The starting design was a 63-residue minibinder that laid two helices across a face, built mostly of β-strands, of a peptidase A2 domain-containing protein from a Thermoplasmata archaeon.

Target sequence: MKIQLTVEELHGGLKPFASFLCKFPKQHKLFPINAFIDTGSPWTSISAAQLLKKNIPVNSVIDKNDWKKVHLGGCAHKAHPIKEPIEFIFKTEDNKMIRLNPPRVYVYLPMNSDKASKSASYSLPSIIGVDSLIYCDIALYFRPSKQIAWFELQDE

Starting design: SNMKMIENILKEMREVVVEYTRKVKEVIRAGDKNAKKEVKRLISQAELFLDLLQPSLEETKAQ

This is the structural model for those sequences.
């Protein structure tokens, strides 16, 4: 079973991206997002900028005191786990609906209140990390020379 | 509530239609192959929203 991905430029390199619906059941929100598939990231995250664009106050979905320091893109961030189970909903190549439940989803917020910290965190894309690939048993096919990418899944 | 989710889905579908209209204009104006791919993606999003809307409506009727 295949989910088509796109290949897009990010920070001077071709990267695979997924387009899917993200469901926040307690917020009564379901919205499209675009996420970078990053095999170098252990964790999965939703962009704080995309949450704000969809009128989801970040403070309504995280505990401000529950975070860990992470480095990403040369900057430190506060990685807050989202307090509710998140569902990712994909359309397969053969037009079926697939629901995936990542084991944990983070929001990365600024470490400090200065402009550089805010810019670093709010410019991050949403990321599907290795944790979701392992938990959901997803194989990534990525051929950047031909700008081709897809997820391969087994039926469950 | 189910009603809040239905209202959200309808709002998101309206945004998909707006973006679809803009991308179709780009395809017509320039024949842009990337815009054609974006049109296909937007259609797929709309289909997912419709598929998810049906269960929400059925739950509302059961009340």

All structures and binding outcomes described here were predicted by a model, not measured. In the binder's first helix, Ser1, Lys4, Met5, Asn8 and Ile9 ran along target residues His28 to Leu30, while Glu12 and Glu15 formed salt bridges with the target's Lys54. In the second helix, Leu48, Phe49 and Leu52 covered a largely hydrophobic patch that included the target's Leu21, Pro32 and Met97. Each mutant was compared with the parent sequence, meaning the best design available at that point.

The first mutant, K11Y, replaced a lysine of the first helix that only grazed the target's Asn55. It was about equal by the score, and the parent sequence was retained. The tyrosine found no lasting partner, and the salt bridge from binder Glu15 to target Lys54 disappeared, suggesting that this bridge contributed little.

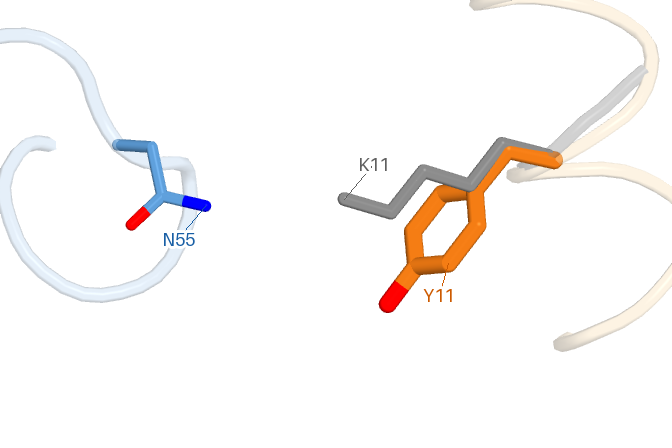
K11Y beside target Asn55, with the old side chain in gray, the new one in orange and the target in blue. Dashes in these pictures mark polar contacts in a single prediction; the text goes by what most predictions agree on, which may be fewer bonds.

E47L/L48P/F49K altered the second helix. Binder Glu47 had paired with target Lys91, the leucine had rested on target Leu21, Phe90, Lys91 and Met97, and the phenylalanine on target Leu21, Leu30 and Pro32. The mutant was a better predicted binder and became the parent sequence. Of the new residues, only Lys49 kept a steady contact, with target Pro32. The binder shifted, and its Leu52 exchanged target Leu30 and Ile89 for Phe20, Leu21 and Phe90. These contacts did not readily explain the gain, and no single replacement could be credited.

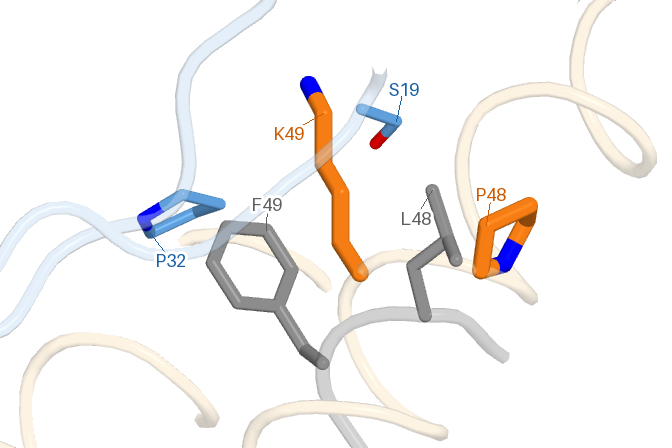
F49K and L48P near target Ser19 and Pro32, with the old binder superimposed on the new pose.

In N8K/P48A, the proline being replaced had no stable contact, whereas binder Asn8 had lain against target Lys29 and hydrogen-bonded to the backbone of target Leu30. This mutant was far less likely to bind, by the model, and could not be placed reliably. Loss of the short amide's hydrogen bond was a plausible cause, although the two replacements were not separated.

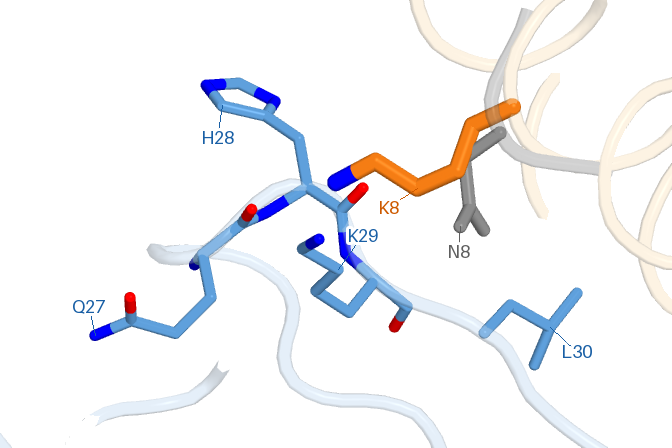
N8K, overlaid on the earlier pose, with target Gln27, His28, Lys29 and Leu30.

K49M/L52F changed the binder lysine lying on target Pro32 and the leucine seated among target Phe20, Leu21, Phe90, Lys91 and Met97. The result was far inferior by the score. No dependable binding arrangement emerged, perhaps because an aromatic ring was too bulky for the leucine's site, though the methionine may have contributed.

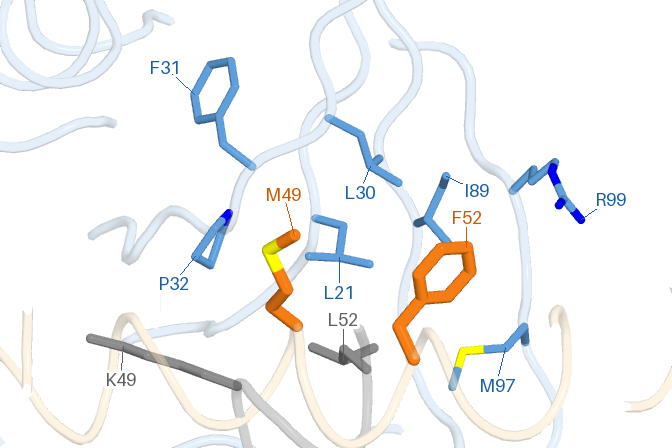
L52F and K49M among target residues including Leu21, Leu30, Pro32 and Met97.

L53F enlarged a leucine of the second helix that touched the target's Leu21 and Pro32. It gave a much poorer predicted binder, whose position on the target was uncertain. Since both side chains are hydrophobic, the difficulty probably lay in size or shape.

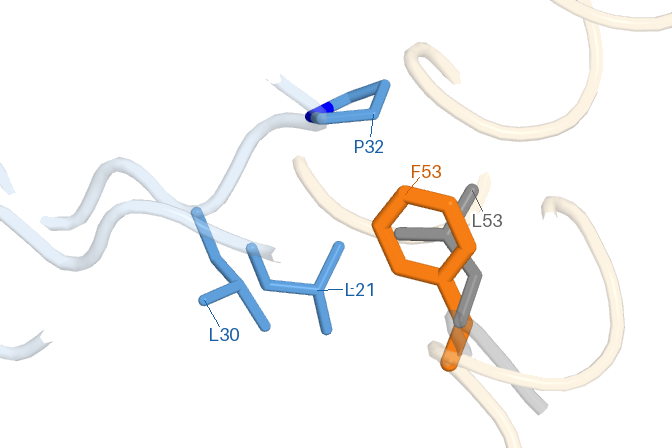
L53F with target Leu21, Leu30 and Pro32.

N8W put tryptophan in place of the asparagine that met target Lys29 and the backbone of target Leu30. By the model, this mutant was less likely to bind. The tryptophan still hydrogen-bonded to that backbone and leaned on the same leucine, but the binder moved. Its second helix gained contacts with target Glu8 and Ser19, while its Lys4 and Met5 left target His28. Accommodating the large ring appeared to unseat the start of the first helix.

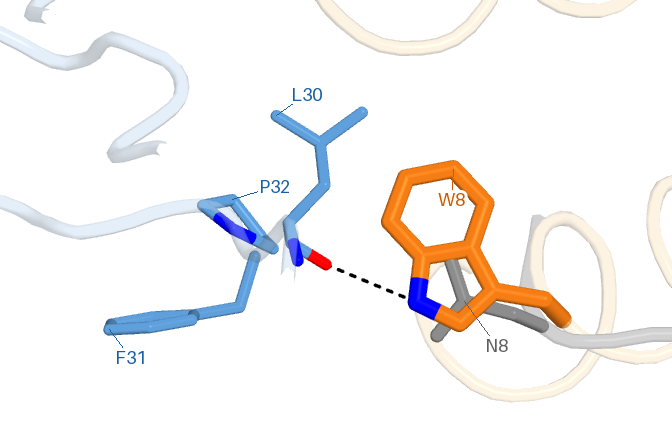
N8W with target Leu30, Phe31 and Pro32, the old binder overlaid on the new pose.

I9T/P55I involved both helices: binder Ile9 had rested on target Leu30, and binder Pro55 had just brushed target Met97. The mutant was inferior by the score. The new isoleucine lay against target Lys91 and Met97, but the threonine scarcely reached target Leu30. Weakening this hydrophobic contact may have outweighed the added packing.

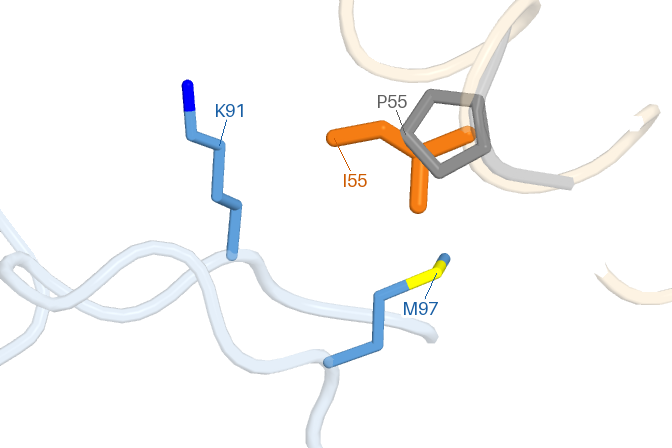
P55I beside target Lys91 and Met97.

K4E/E15P/L53F replaced three binder residues that had contacted, respectively, the target's His28, its Lys54, and its Leu21 and Pro32. The mutant was a far poorer predicted binder, with no convincing placement. L53F had already had this effect alone, so any harm from the charge reversal or from a proline within the helix could not be distinguished.

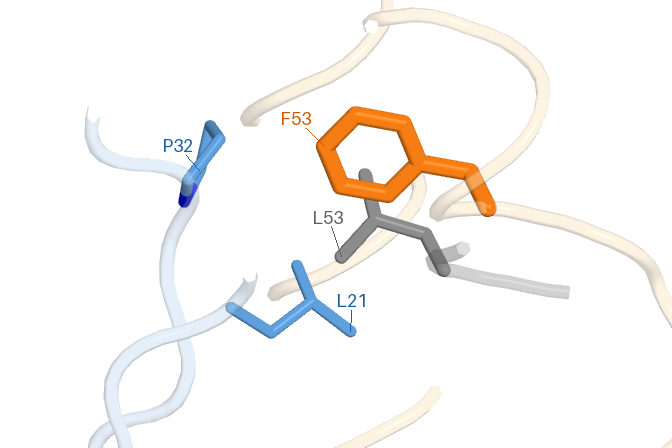
L53F with target Leu21 and Pro32.

Q45K replaced a glutamine of the second helix that had no persistent target contact in the parent sequence. It was superior by the score and was carried forward. The lysine formed a salt bridge with target Glu8, while the bridge between binder Asp51 and target Lys91 was lost. A long, positively charged side chain seemed well suited to reach this acidic strand residue.

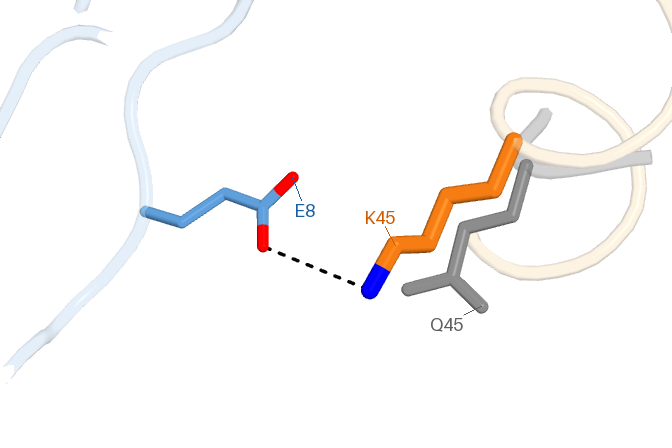
Q45K and target Glu8.

In P48L/D51S, binder Pro48 had lacked a steady partner, and binder Asp51 had made a backbone hydrogen bond with target Lys91. The mutant was more likely to bind, by the model, and became the parent sequence. Both new residues lay against that lysine, and the serine added a hydrogen bond while keeping the backbone one. Closer engagement of the lysine may have helped, as may the removal of a proline from the helix.

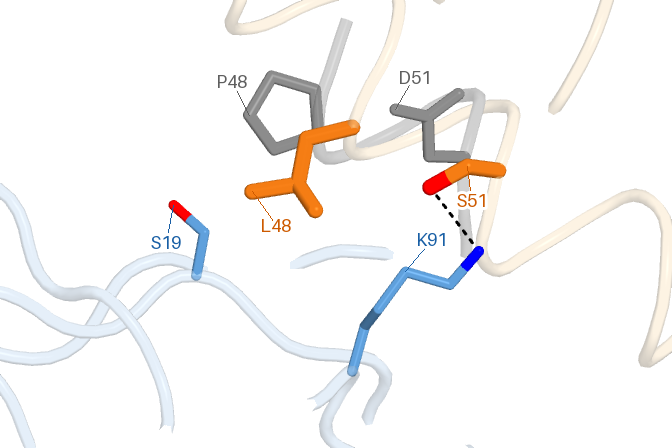
D51S and P48L with target Ser19 and Lys91.

L53F was then made in this parent sequence, where binder Leu53 touched target Leu21. By the score, it was greatly inferior. The ring reached both Leu21 and Pro32 of the target, but binder Lys49 lost target Pro32 and binder Leu52 lost target Phe90. The larger side chain apparently gained its contact at its neighbours' expense.

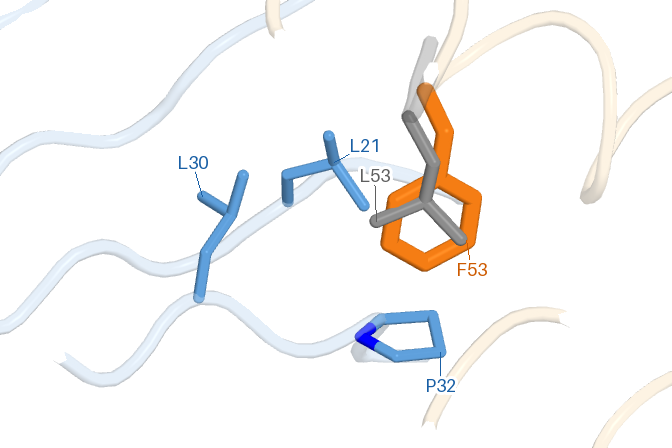
L53F alongside target Leu21, Leu30 and Pro32.

E12Q neutralised a glutamate of the first helix that lay against target Phe31 and formed a salt bridge with target Lys54. The model rated this mutant much less likely to bind. The glutamine kept both neighbours and also touched target Pro32, but offered the lysine only a hydrogen bond. Because the two side chains are nearly the same size, the result pointed to the importance of the negative charge.

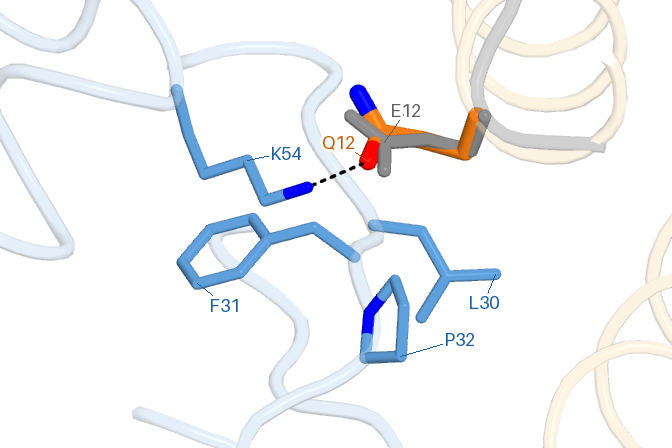
E12Q with target Leu30, Phe31, Pro32 and Lys54.

M5R replaced the binder methionine nestled against the target's Lys23, His28 and Lys29. The outcome was a much poorer predicted binder, which the model could not position with confidence. Methionine can lie along the nonpolar stems of lysines, whereas arginine probably brought an unfavourable positive charge into this basic patch.

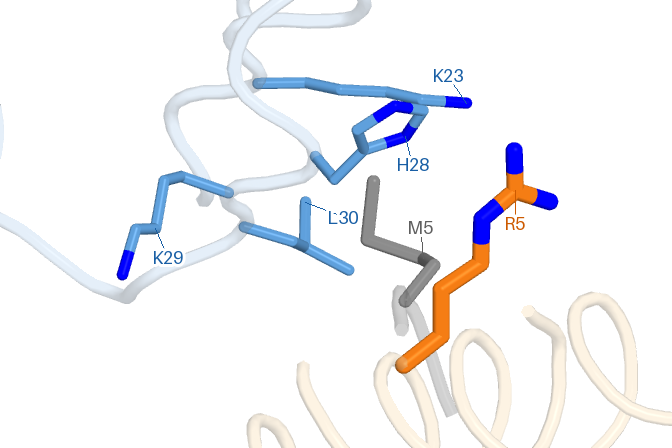
M5R among target Lys23, His28, Lys29 and Leu30.

K11L altered the binder lysine that lightly touched target Asn55. It proved inferior by the score. The leucine made no consistent target contact, but neither had the tolerated tyrosine, so the contacts left the decline unexplained.

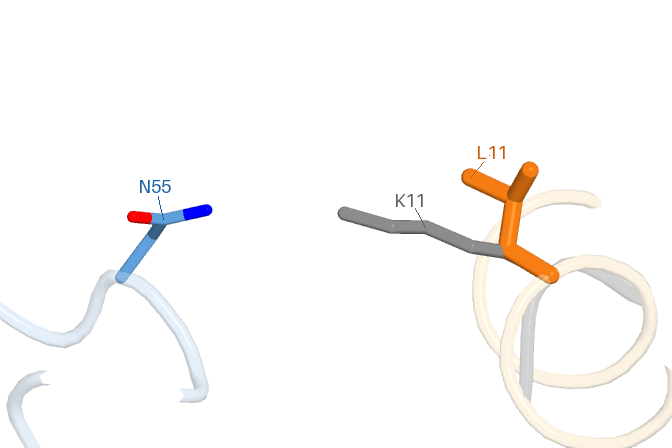
K11L near target Asn55.

E12D/K45G/E59Q changed three binder residues that formed salt bridges with target Lys54, Glu8 and Arg99, respectively. This mutant was far less likely to bind, by the model. The aspartate kept its bridge but lost target Phe31, the glycine only skimmed target Gln4 and Thr6, and the glutamine settled on target Leu30. The binder also shifted, drawing its Lys4 and Met5 off target His28. Two lost bridges, a shorter acid and a helix-weakening glycine could each have played a part.

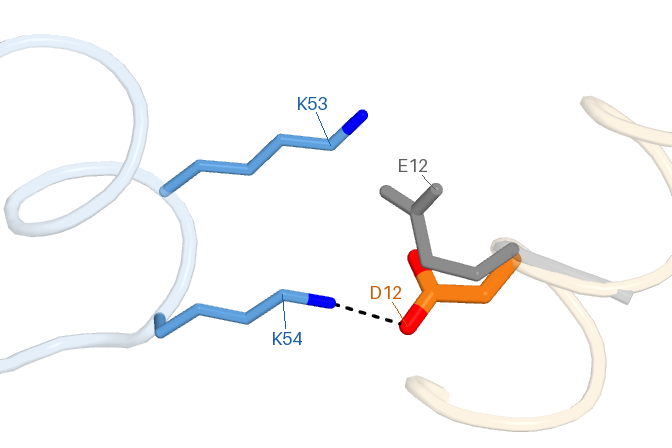
E12D with target Lys53 and Lys54, the old binder superimposed on the new pose.

K49F restored the original phenylalanine in place of the binder lysine resting on target Pro32. The mutant was a better predicted binder and was adopted. The ring spanned target Ser19, Phe20 and Pro32, and binder Lys45 gained packing and a hydrogen bond with target Asn34, although binder Ser51 no longer packed against target Lys91. A broad aromatic face probably covered this part of the sheet better than a flexible, charged chain.

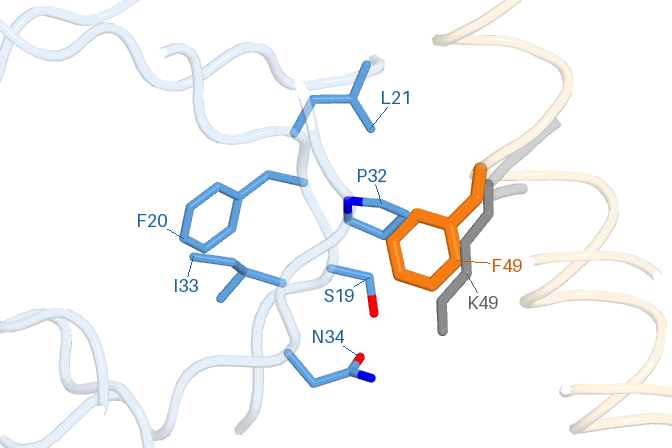
K49F with target residues including Ser19, Phe20, Pro32 and Asn34.

This mutant was the best design overall, far superior to the starting design by the score, and its interface was predicted with confidence. Because binder positions 48 and 49 had both reverted, the net change was Q45K/E47L/D51S.

Final design: SNMKMIENILKEMREVVVEYTRKVKEVIRAGDKNAKKEVKRLISKALLFLSLLQPSLEETKAQ

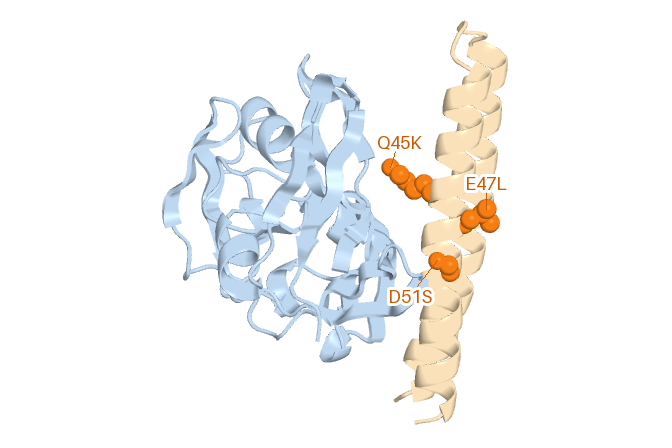
The final complex, with the target in pale blue, the binder in pale orange and side chains that differ from the start as orange spheres.

Taken together, the predictions favoured a first helix with an uncharged, flexible Met5 against the target's basic patch, a compact Asn8 bonded to the backbone of target Leu30, and probably a hydrophobic Ile9 beside it. They also favoured a negative charge at binder position 12, where glutamate reached both Phe31 and Lys54 of the target. In the second helix, they favoured a positive Lys45 opposite target Glu8, an aromatic Phe49 over target Pro32, and leucines at 52 and 53 on the hydrophobic patch around target Leu21. Binder Leu48 and Ser51, beside target Lys91, were supported only as a pair, and E47L was never tested alone. The changes most clearly to be avoided, by the model, were arginine at binder position 5, loss of the charge at 12 and phenylalanine at 53, followed by tryptophan at 8 and leucine at 11.